# A minibinder against a Bartonella phosphatase-like domain

The binder covers one exposed helix of the target, the loops beside it and the edge of a nearby strand, a surface of hydrophobic and aromatic patches dotted with positive charges. The target is the beta-lactamase hydrolase-like protein phosphatase-like domain-containing protein from Bartonella, and the binder is a three-helix protein of 71 residues. All structures and binding effects here are computed, not measured.

Target sequence: MKLRQIEDDVFVSNQIDITHMQTLVDAGIKTIICNRPDKEDPNQPDFSTIQEAAQHHGIQAYYVPVVPPTIEQSSVEAMRQILTTASYPILAYCNYGIRSVHLYHLARP

Starting binder: NKKFRYQVRRRTMLSIKKIRELLKLLKTMKKEIKEERKSGEITKKQYDSIMFDDRYVRMVLRAALKYKLSQ

Computed backbone of the complex, before any changes:
Amino acid sequence: MKLRQIEDDVFVSNQIDITHMQTLVDAGIKTIICNRPDKEDPNQPDFSTIQEAAQHHGIQAYYVPVVPPTIEQSSVEAMRQILTTASYPILAYCNYGIRSVHLYHLARP
Amino acid sequence: NKKFRYQVRRRTMLSIKKIRELLKLLKTMKKEIKEERKSGEITKKQYDSIMFDDRYVRMVLRAALKYKLSQ
């Protein structure tokens, strides 16, 4: 897991798995946003698996997939709603964090 | 569908300062991706997938920047 801070309370990362949850708790993460569509890689954990593990650690998880190479307006709107209402700090992740960085900056207020 | 032009147009709403900040961050991330591939930390397949995302995003942002600077 390669965690990158992009704002005081906003982080991005590459793909996470259930073994990372305690590290995210220790870093103070309250919300996870998955920007990676399920089944992009056969070894990728499904979002439902991540969400279940996150919930067991008191972390809320949201699914806002970005299918490369473009970003749909509906994804920007969904992301913006989460960024407005969720508990911080937030982690957004995709394959490497590039889509998450891009979507975050389109969606931020 | 003229998806590239649409995606460029949506970035022209970002300030020049914000576009430059994003391009600087992406440049740093690209250097890290290349180092990880060189060290074997990521596979060739993973590298190609990540670089596809990087290439398109950088193209869209550079086109939007060029447009805004010409205004």

Each trial makes one or more replacements in the best design so far.

## The central helix and its charged rim

In trial 1, the predicted outcome of p.Asp53Ser is a large loss of binding. Asp53, in binder helix 3, lies against target Arg99 and forms a salt bridge with it. Serine only grazes target Pro68, Ile98 and Arg99, and binder Arg11 loses its hydrogen bond to target His102. A short, neutral side chain is probably a poor partner for Arg99.

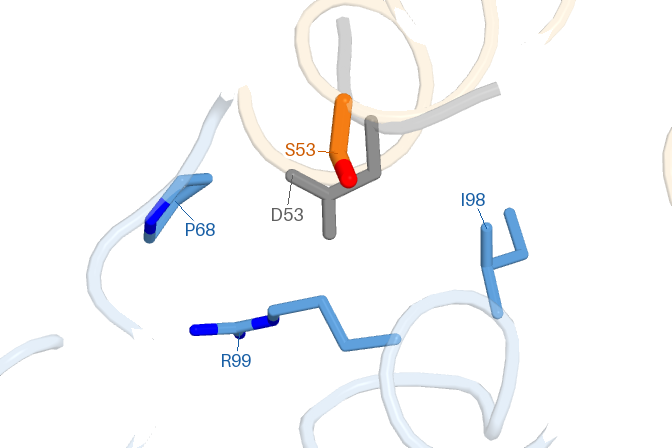
The p.Asp53Ser site, with the old side chain in gray, the new one in orange, and target Pro68, Ile98 and Arg99 in blue. Only one of the repeated predictions is pictured each time, with dashes for its possible hydrogen bonds; a bond that most other predictions lack is treated as absent in the text.

Swapped into the starting design in trial 2, p.Leu22Tyr, p.Ile33Val, p.Glu41Tyr and p.Ser49Tyr severely impair predicted binding. Originally, binder Leu22 rests on target His105, Ile33 on target Tyr96, Glu41 pairs with target Lys2, and Ser49 brushes target Asn95. The variant cannot be placed reliably on the target, so no new contacts explain the loss.

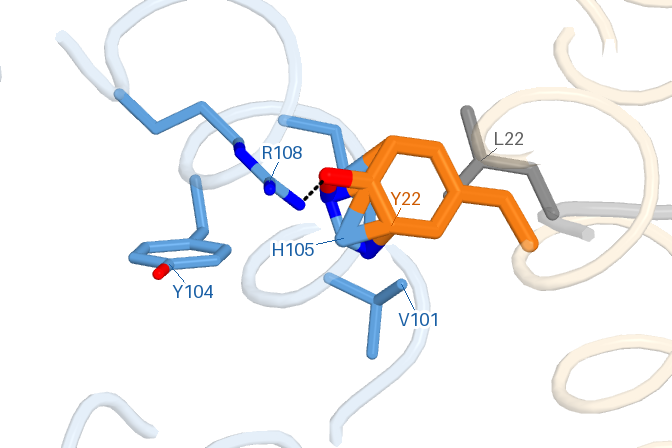
The p.Leu22Tyr site with target Val101, Tyr104, His105 and Arg108.

The modeled complex in trial 3 suggests that p.Glu41Lys loosens binding. This binder loop residue gives up its salt bridge to target Lys2 and finds no steady partner, as might be expected when one lysine faces another. A new contact between binder Leu61 and target His102 does not compensate.

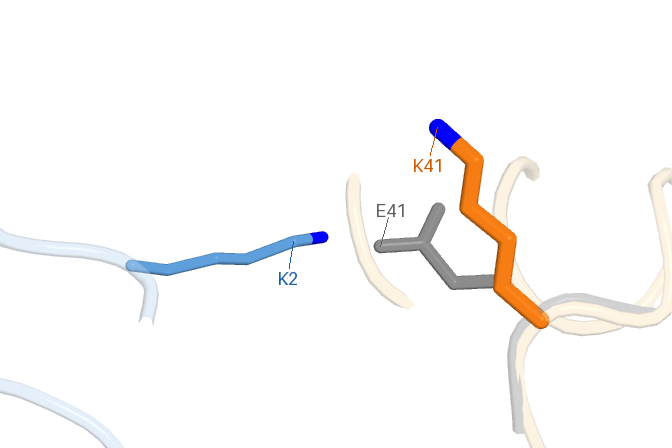
The p.Glu41Lys site with target Lys2.

In trial 4, what p.Leu14Arg, p.Leu25Glu, p.Ile33Phe and p.Val57Asn do to predicted binding is weaken it greatly. Binder Arg14 has no steady partner, while Phe33 touches target Ile98 as well as Tyr96. Binder Glu25 trades target Arg4 for Ile6 and brings a charge against Val101, and binder Asn57 lets go of target His102. The binder shifts, and its helix 1 loses contacts. Polar groups at hydrophobic sites may be to blame, but no replacement is tested alone.

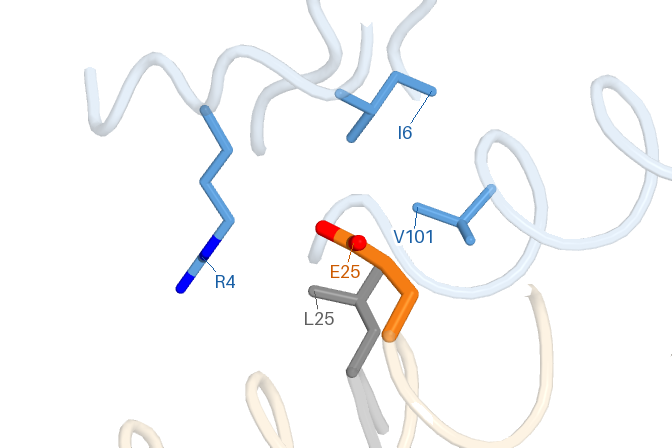
The p.Leu25Glu site with target Arg4, Ile6 and Val101.

For the p.Val57His variant of trial 5, predicted binding stays about the same. Histidine keeps valine's contact with target His102 and also reaches Ile71. Binder Leu26 and Leu61 settle against target His102, while binder Arg11 loses its hydrogen bond there. These changes may offset each other, and valine stays.

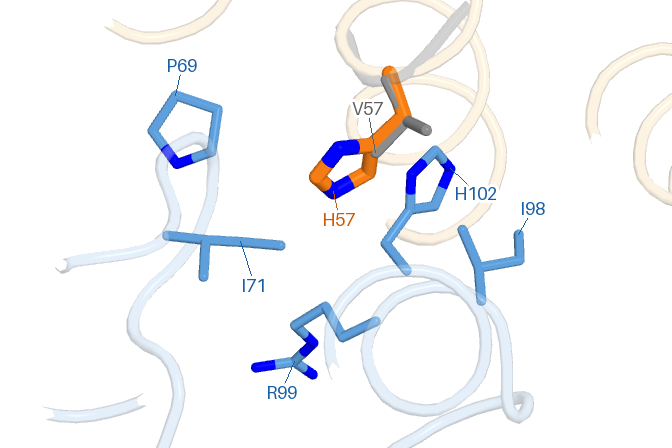
The p.Val57His site with target Pro69, Ile71, Ile98, Arg99 and His102.

## Binder helix 1 and the flanks of the site

In trial 6, the computed outcome of p.Gln7His, p.Leu22Phe, p.Glu36Ile and p.Leu61Ser is a large loss of binding. Binder His7 keeps the hydrogen bond to the backbone of target Ile71, and Phe22 spreads from target His105 onto Val101 and His102. Binder Ile36 still touches target Tyr96, but cannot hydrogen-bond to it or pair with Lys2, and binder Ser61 loses a faint contact with target His102. Removing the Glu36 carboxylate is one plausible cause among several.

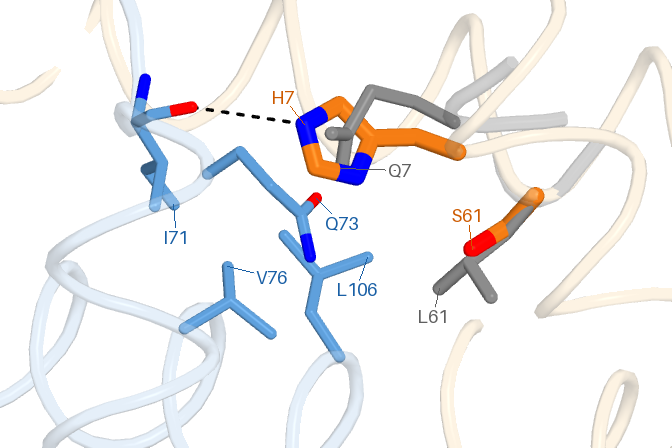
The p.Gln7His and p.Leu61Ser sites, with the old binder laid onto the new pose, and target Ile71, Gln73, Val76 and Leu106.

Introduced together in trial 7, p.Arg10Pro, p.Glu36Asp, p.Glu41Gln and p.Ile50Thr sharply impair predicted binding. Binder Pro10 loses arginine's hydrogen bonds to target Ile71 and Gln73, and proline may also distort helix 1. Binder Asp36 retains the links to target Lys2 and Tyr96, but neutral Gln41 loses its salt bridge. Binder Thr50 adds a hydrogen bond to target Asn95. The whole binder moves, and the loss cannot be assigned to one replacement.

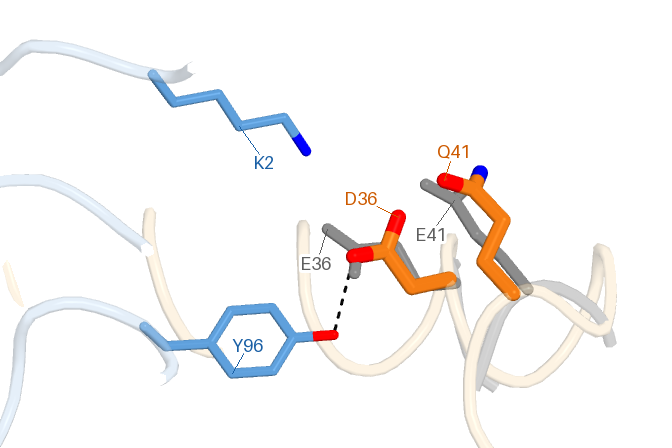
The p.Glu36Asp and p.Glu41Gln sites, with the old binder laid onto the new pose, and target Lys2 and Tyr96.

The model for trial 8 suggests that p.Gln7Glu loosens binding. Glutamate still lies against target Thr70 but, lacking glutamine's amide donor, drops the hydrogen bond to the Ile71 backbone. Binder Arg10 also loses its bond to target Gln73. The cost may come from leaving an unpaired charge against this target loop.

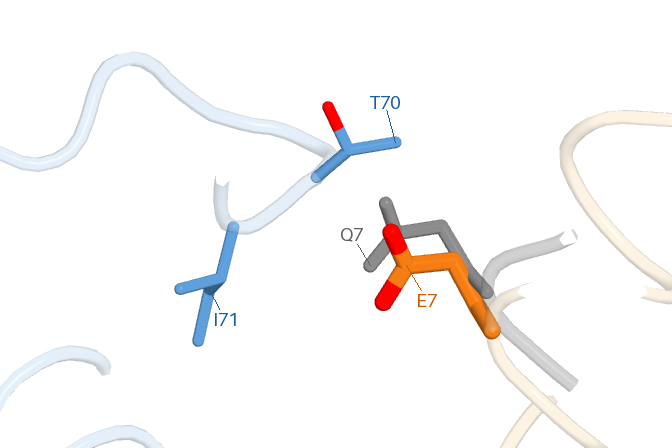
The p.Gln7Glu site with target Thr70 and Ile71.

In trial 9, what p.Leu14Lys does to predicted binding is strengthen it. Leucine, in the loop after binder helix 1, only skims target His105 and Leu106, and lysine has no steady contact, so the benefit appears indirect. Binder Ser15 and Lys18 now engage target Arg108, and Lys18 also hydrogen-bonds to the backbone of target Ile6. Binder Gln7 and Arg10 lose their respective bonds to target Ile71 and Gln73, which therefore seem dispensable. This variant becomes the best design so far.

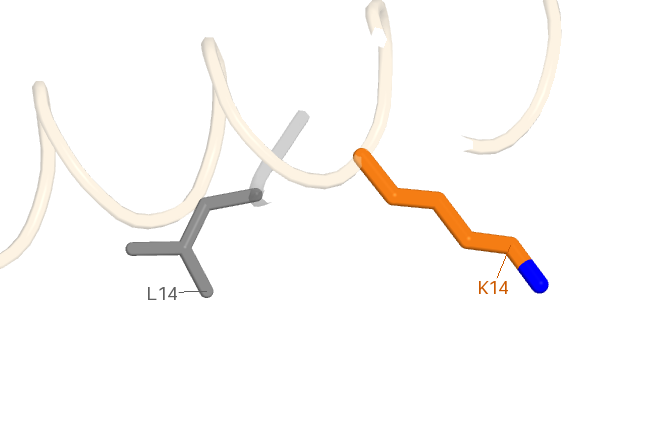
The p.Leu14Lys site, with the old binder laid onto the new pose and no target residue close enough to draw.

For the p.Tyr6Phe variant of trial 10, binding is expected to remain much as it is. Neither ring makes steady contact with the target from this helix 1 position, so the hydroxyl apparently has little to contribute. Tyrosine stays.

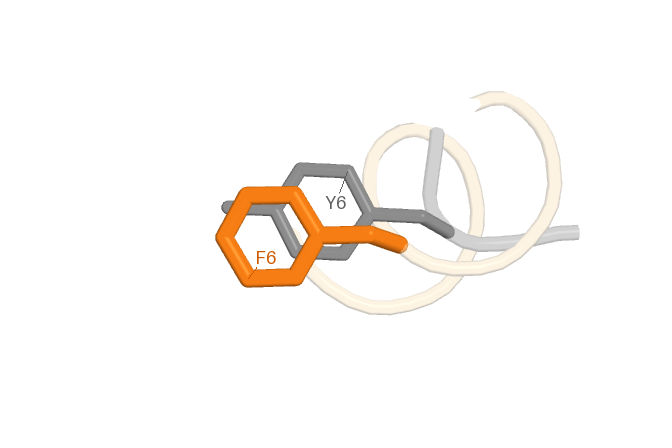
The p.Tyr6Phe site, with no target residue close enough to draw.

In trial 11, the predicted outcome of p.Lys3Ile, p.Arg10Val, p.Arg11Ile and p.Ile50His is a large improvement in binding. In the best design so far, the three basic residues have no steady target partners. Now binder Ile3 rests on target Thr70, and binder Val10 and Ile11 on target Leu106. Binder Tyr6 gains contact with target Gln73 and Val76, and binder Gln7 hydrogen-bonds to target His102.

In helix 3, binder His50 keeps the contact with target Tyr96 and adds a hydrogen bond to Asn95. The contacts gained in trial 9 disappear. Hydrophobic side chains plausibly seat helix 1 better, although no replacement can take the credit alone. All four are carried forward.

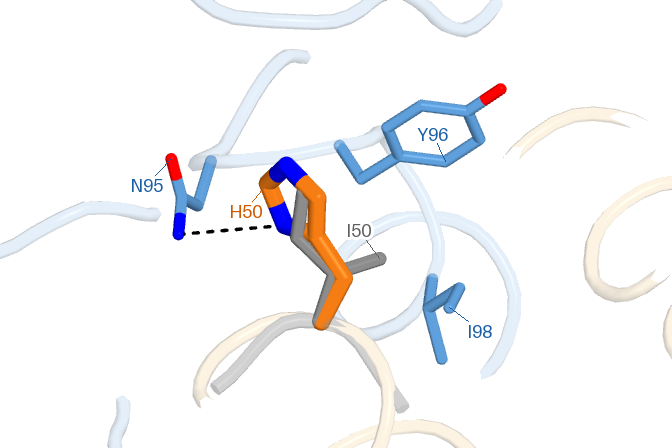
The p.Ile50His site with target Asn95, Tyr96 and Ile98.

## Binder helix 2 beside target Arg4

Swapped into the best design so far in trial 12, p.Glu32Lys does not appreciably alter predicted binding. Binder Glu32 forms a salt bridge with target Arg4, whereas lysine only grazes Arg4 and Tyr96. Either this bridge contributes little, or a new contact between binder Val57 and target Pro68 offsets its loss. Glutamate stays.

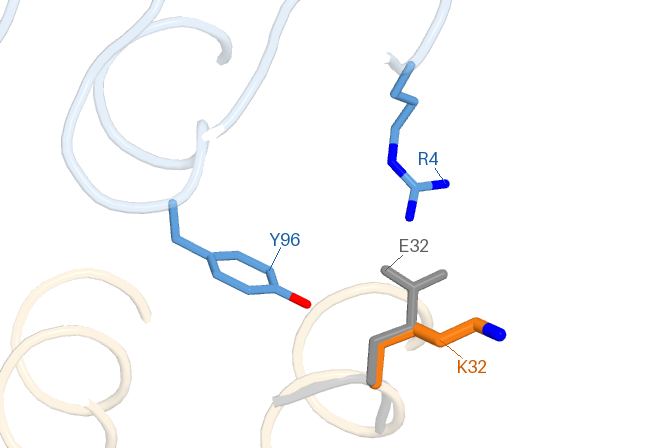
The p.Glu32Lys site with target Arg4 and Tyr96.

The modeled complex in trial 13 suggests that p.Thr28Val leaves binding essentially unchanged. Threonine and valine are similar in shape, and both make only glancing contact with target Arg4, which probably explains the tie. The replacement is not kept.

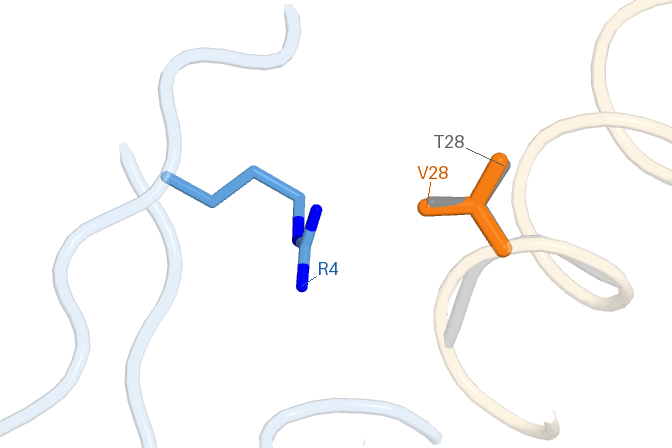
The p.Thr28Val site with target Arg4.

## Binder helix 3 and the target loops

In trial 14, what p.Asp53Gln does to computed binding is weaken it. Glutamine still lies against target Ile98 and Arg99 and adds Pro68, but a hydrogen bond replaces the salt bridge to Arg99. Binder Ser49 and His50 lose their bonds to target Asn95, and binder Glu41 its bridge to target Lys2. Together with the serine result, this suggests that position 53 needs its negative charge.

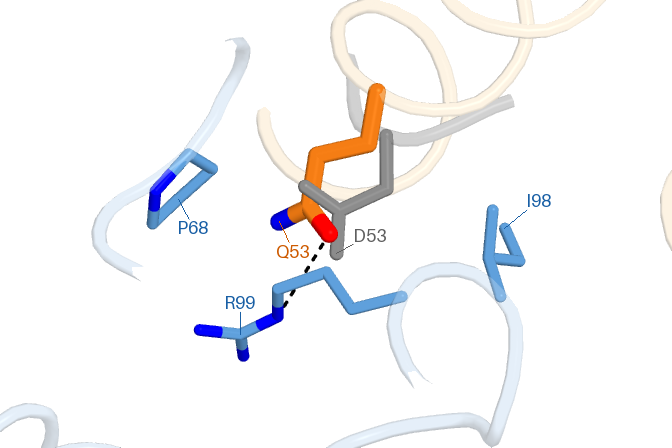
The p.Asp53Gln site with target Pro68, Ile98 and Arg99.

For the p.Phe52Leu variant of trial 15, predicted binding holds about level. Leucine loses the ring's contact with target Pro69, while binder Gln7 regains its hydrogen bond to the backbone of target Ile71. The aromatic contact seems nonessential, but phenylalanine stays.

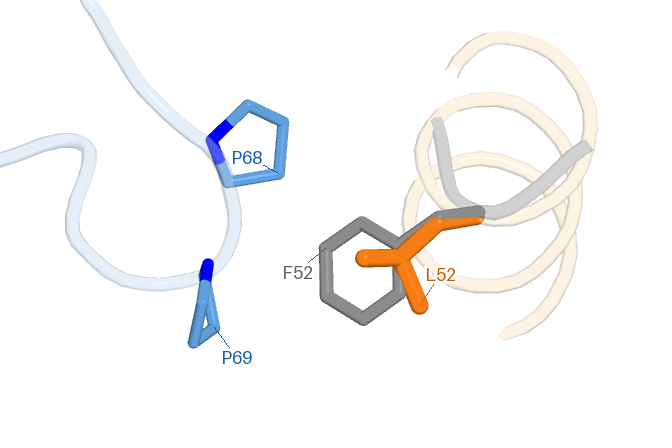
The p.Phe52Leu site with target Pro68 and Pro69.

In trial 16, the predicted outcome of p.His50Met is no real change in binding. Methionine covers target Asn95 and Tyr96 without histidine's hydrogen bond to Asn95. Among the changes elsewhere, binder Ile11 and Lys14 gain contacts with target His105. Covering the loop may be enough at position 50, and histidine stays.

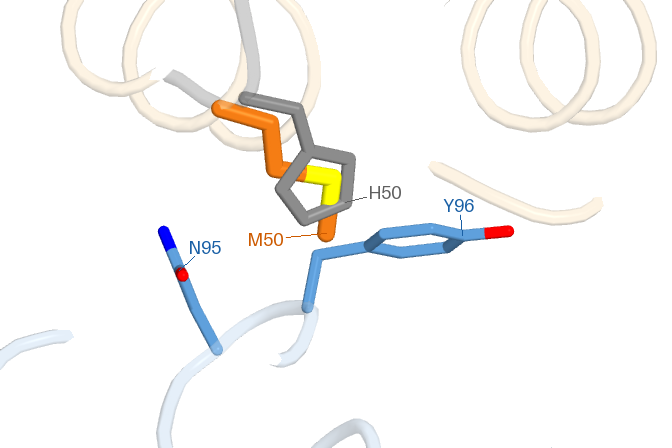
The p.His50Met site with target Asn95 and Tyr96.

Placed in the same design in trial 17, p.His50Tyr has little effect on modeled binding. Tyrosine also lies on target Asn95 and Tyr96 without the hydrogen bond, while binder Asp53 picks one up to target Asn95. The position appears to accept varied large side chains. Tyrosine is not carried forward.

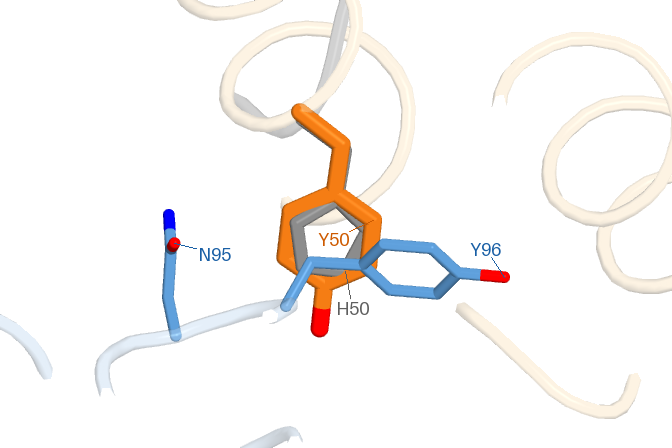
The p.His50Tyr site with target Asn95 and Tyr96.

## The edges of binder helices 1 and 2

The model for trial 18 suggests that p.Thr28Ile makes little difference to binding. Like threonine and valine, the larger isoleucine only brushes target Arg4, so this position is probably too peripheral for added bulk to help. Threonine stays.

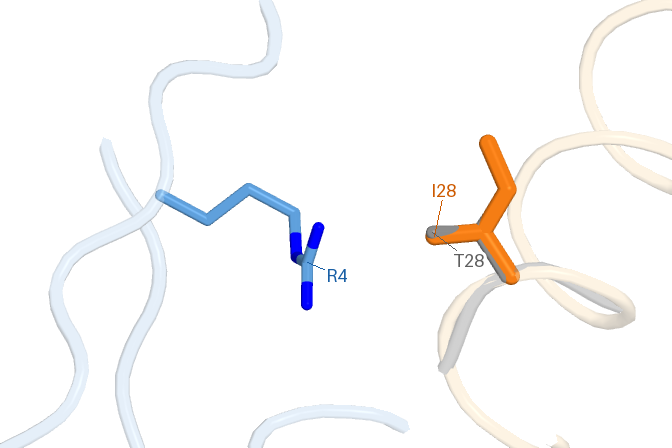
The p.Thr28Ile site with target Arg4.

In trial 19, what p.Tyr6Phe does to predicted binding is leave it about as is. Unlike in trial 10, binder Tyr6 now lies against target Gln73 and Val76. Phenylalanine keeps both contacts, which suggests that the ring supplies them without help from the hydroxyl. Tyrosine is retained.

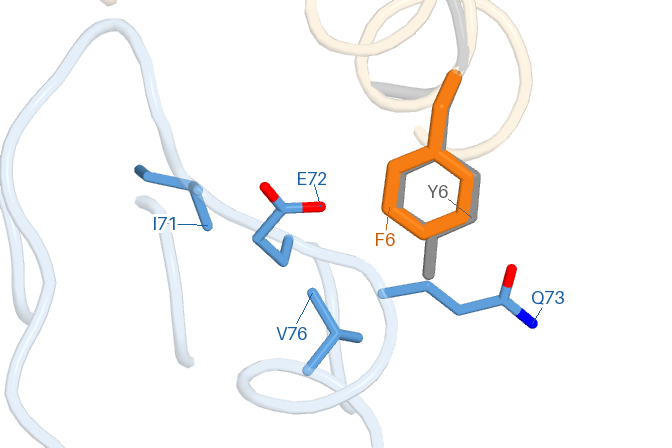
The p.Tyr6Phe site with target Ile71, Glu72, Gln73 and Val76.

## The whole interface

The best design overall comes from trial 11. It carries p.Lys3Ile, p.Arg10Val, p.Arg11Ile, p.Leu14Lys and p.Ile50His, and is predicted to bind far better than the starting design, with a confidently modeled interface. In this complex, binder Lys14 hydrogen-bonds to the backbone of target His105 and Arg108, and binder Lys18 pairs with target Glu7.

Final binder: NKIFRYQVRVITMKSIKKIRELLKLLKTMKKEIKEERKSGEITKKQYDSHMFDDRYVRMVLRAALKYKLSQ

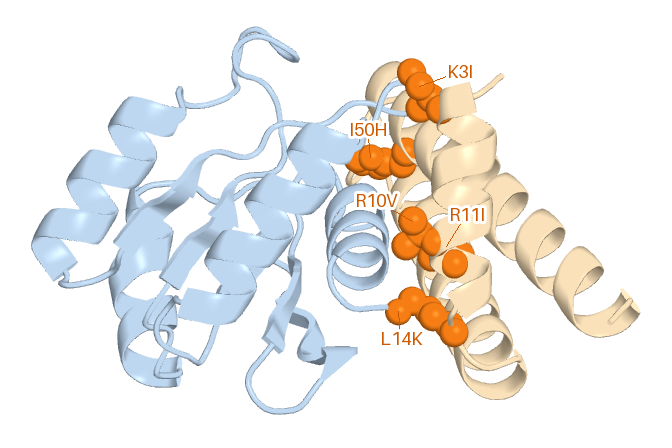
The final complex, with the target in pale blue, the binder in pale orange, and side chains that differ from the start as orange spheres.

The predictions favor a hydrophobic face against the target's central helix. Binder Leu22, Leu25, Leu26, Met29, Ile33 and Val57 cover the stretch from target Tyr96 to His105. Nonpolar residues at binder positions 3, 10 and 11 extend that face to target Thr70 and Leu106, though they are supported only as a group, together with His50. Around this face, the predictions favor binder Asp53 opposite target Arg99, acidic residues at binder position 41 and probably 36 near target Lys2, and lysine over leucine at binder position 14.

Binder positions 6, 28, 32, 50 and 52 tolerate the single replacements tried, and position 57 accepts histidine. For predicted binding, the changes to avoid in the binder are neutralizing Asp53, reversing the charge of Glu41 and placing glutamate at position 7. Less certainly, because they appear only in combinations, proline in helix 1 and a charge at position 25 are also best avoided.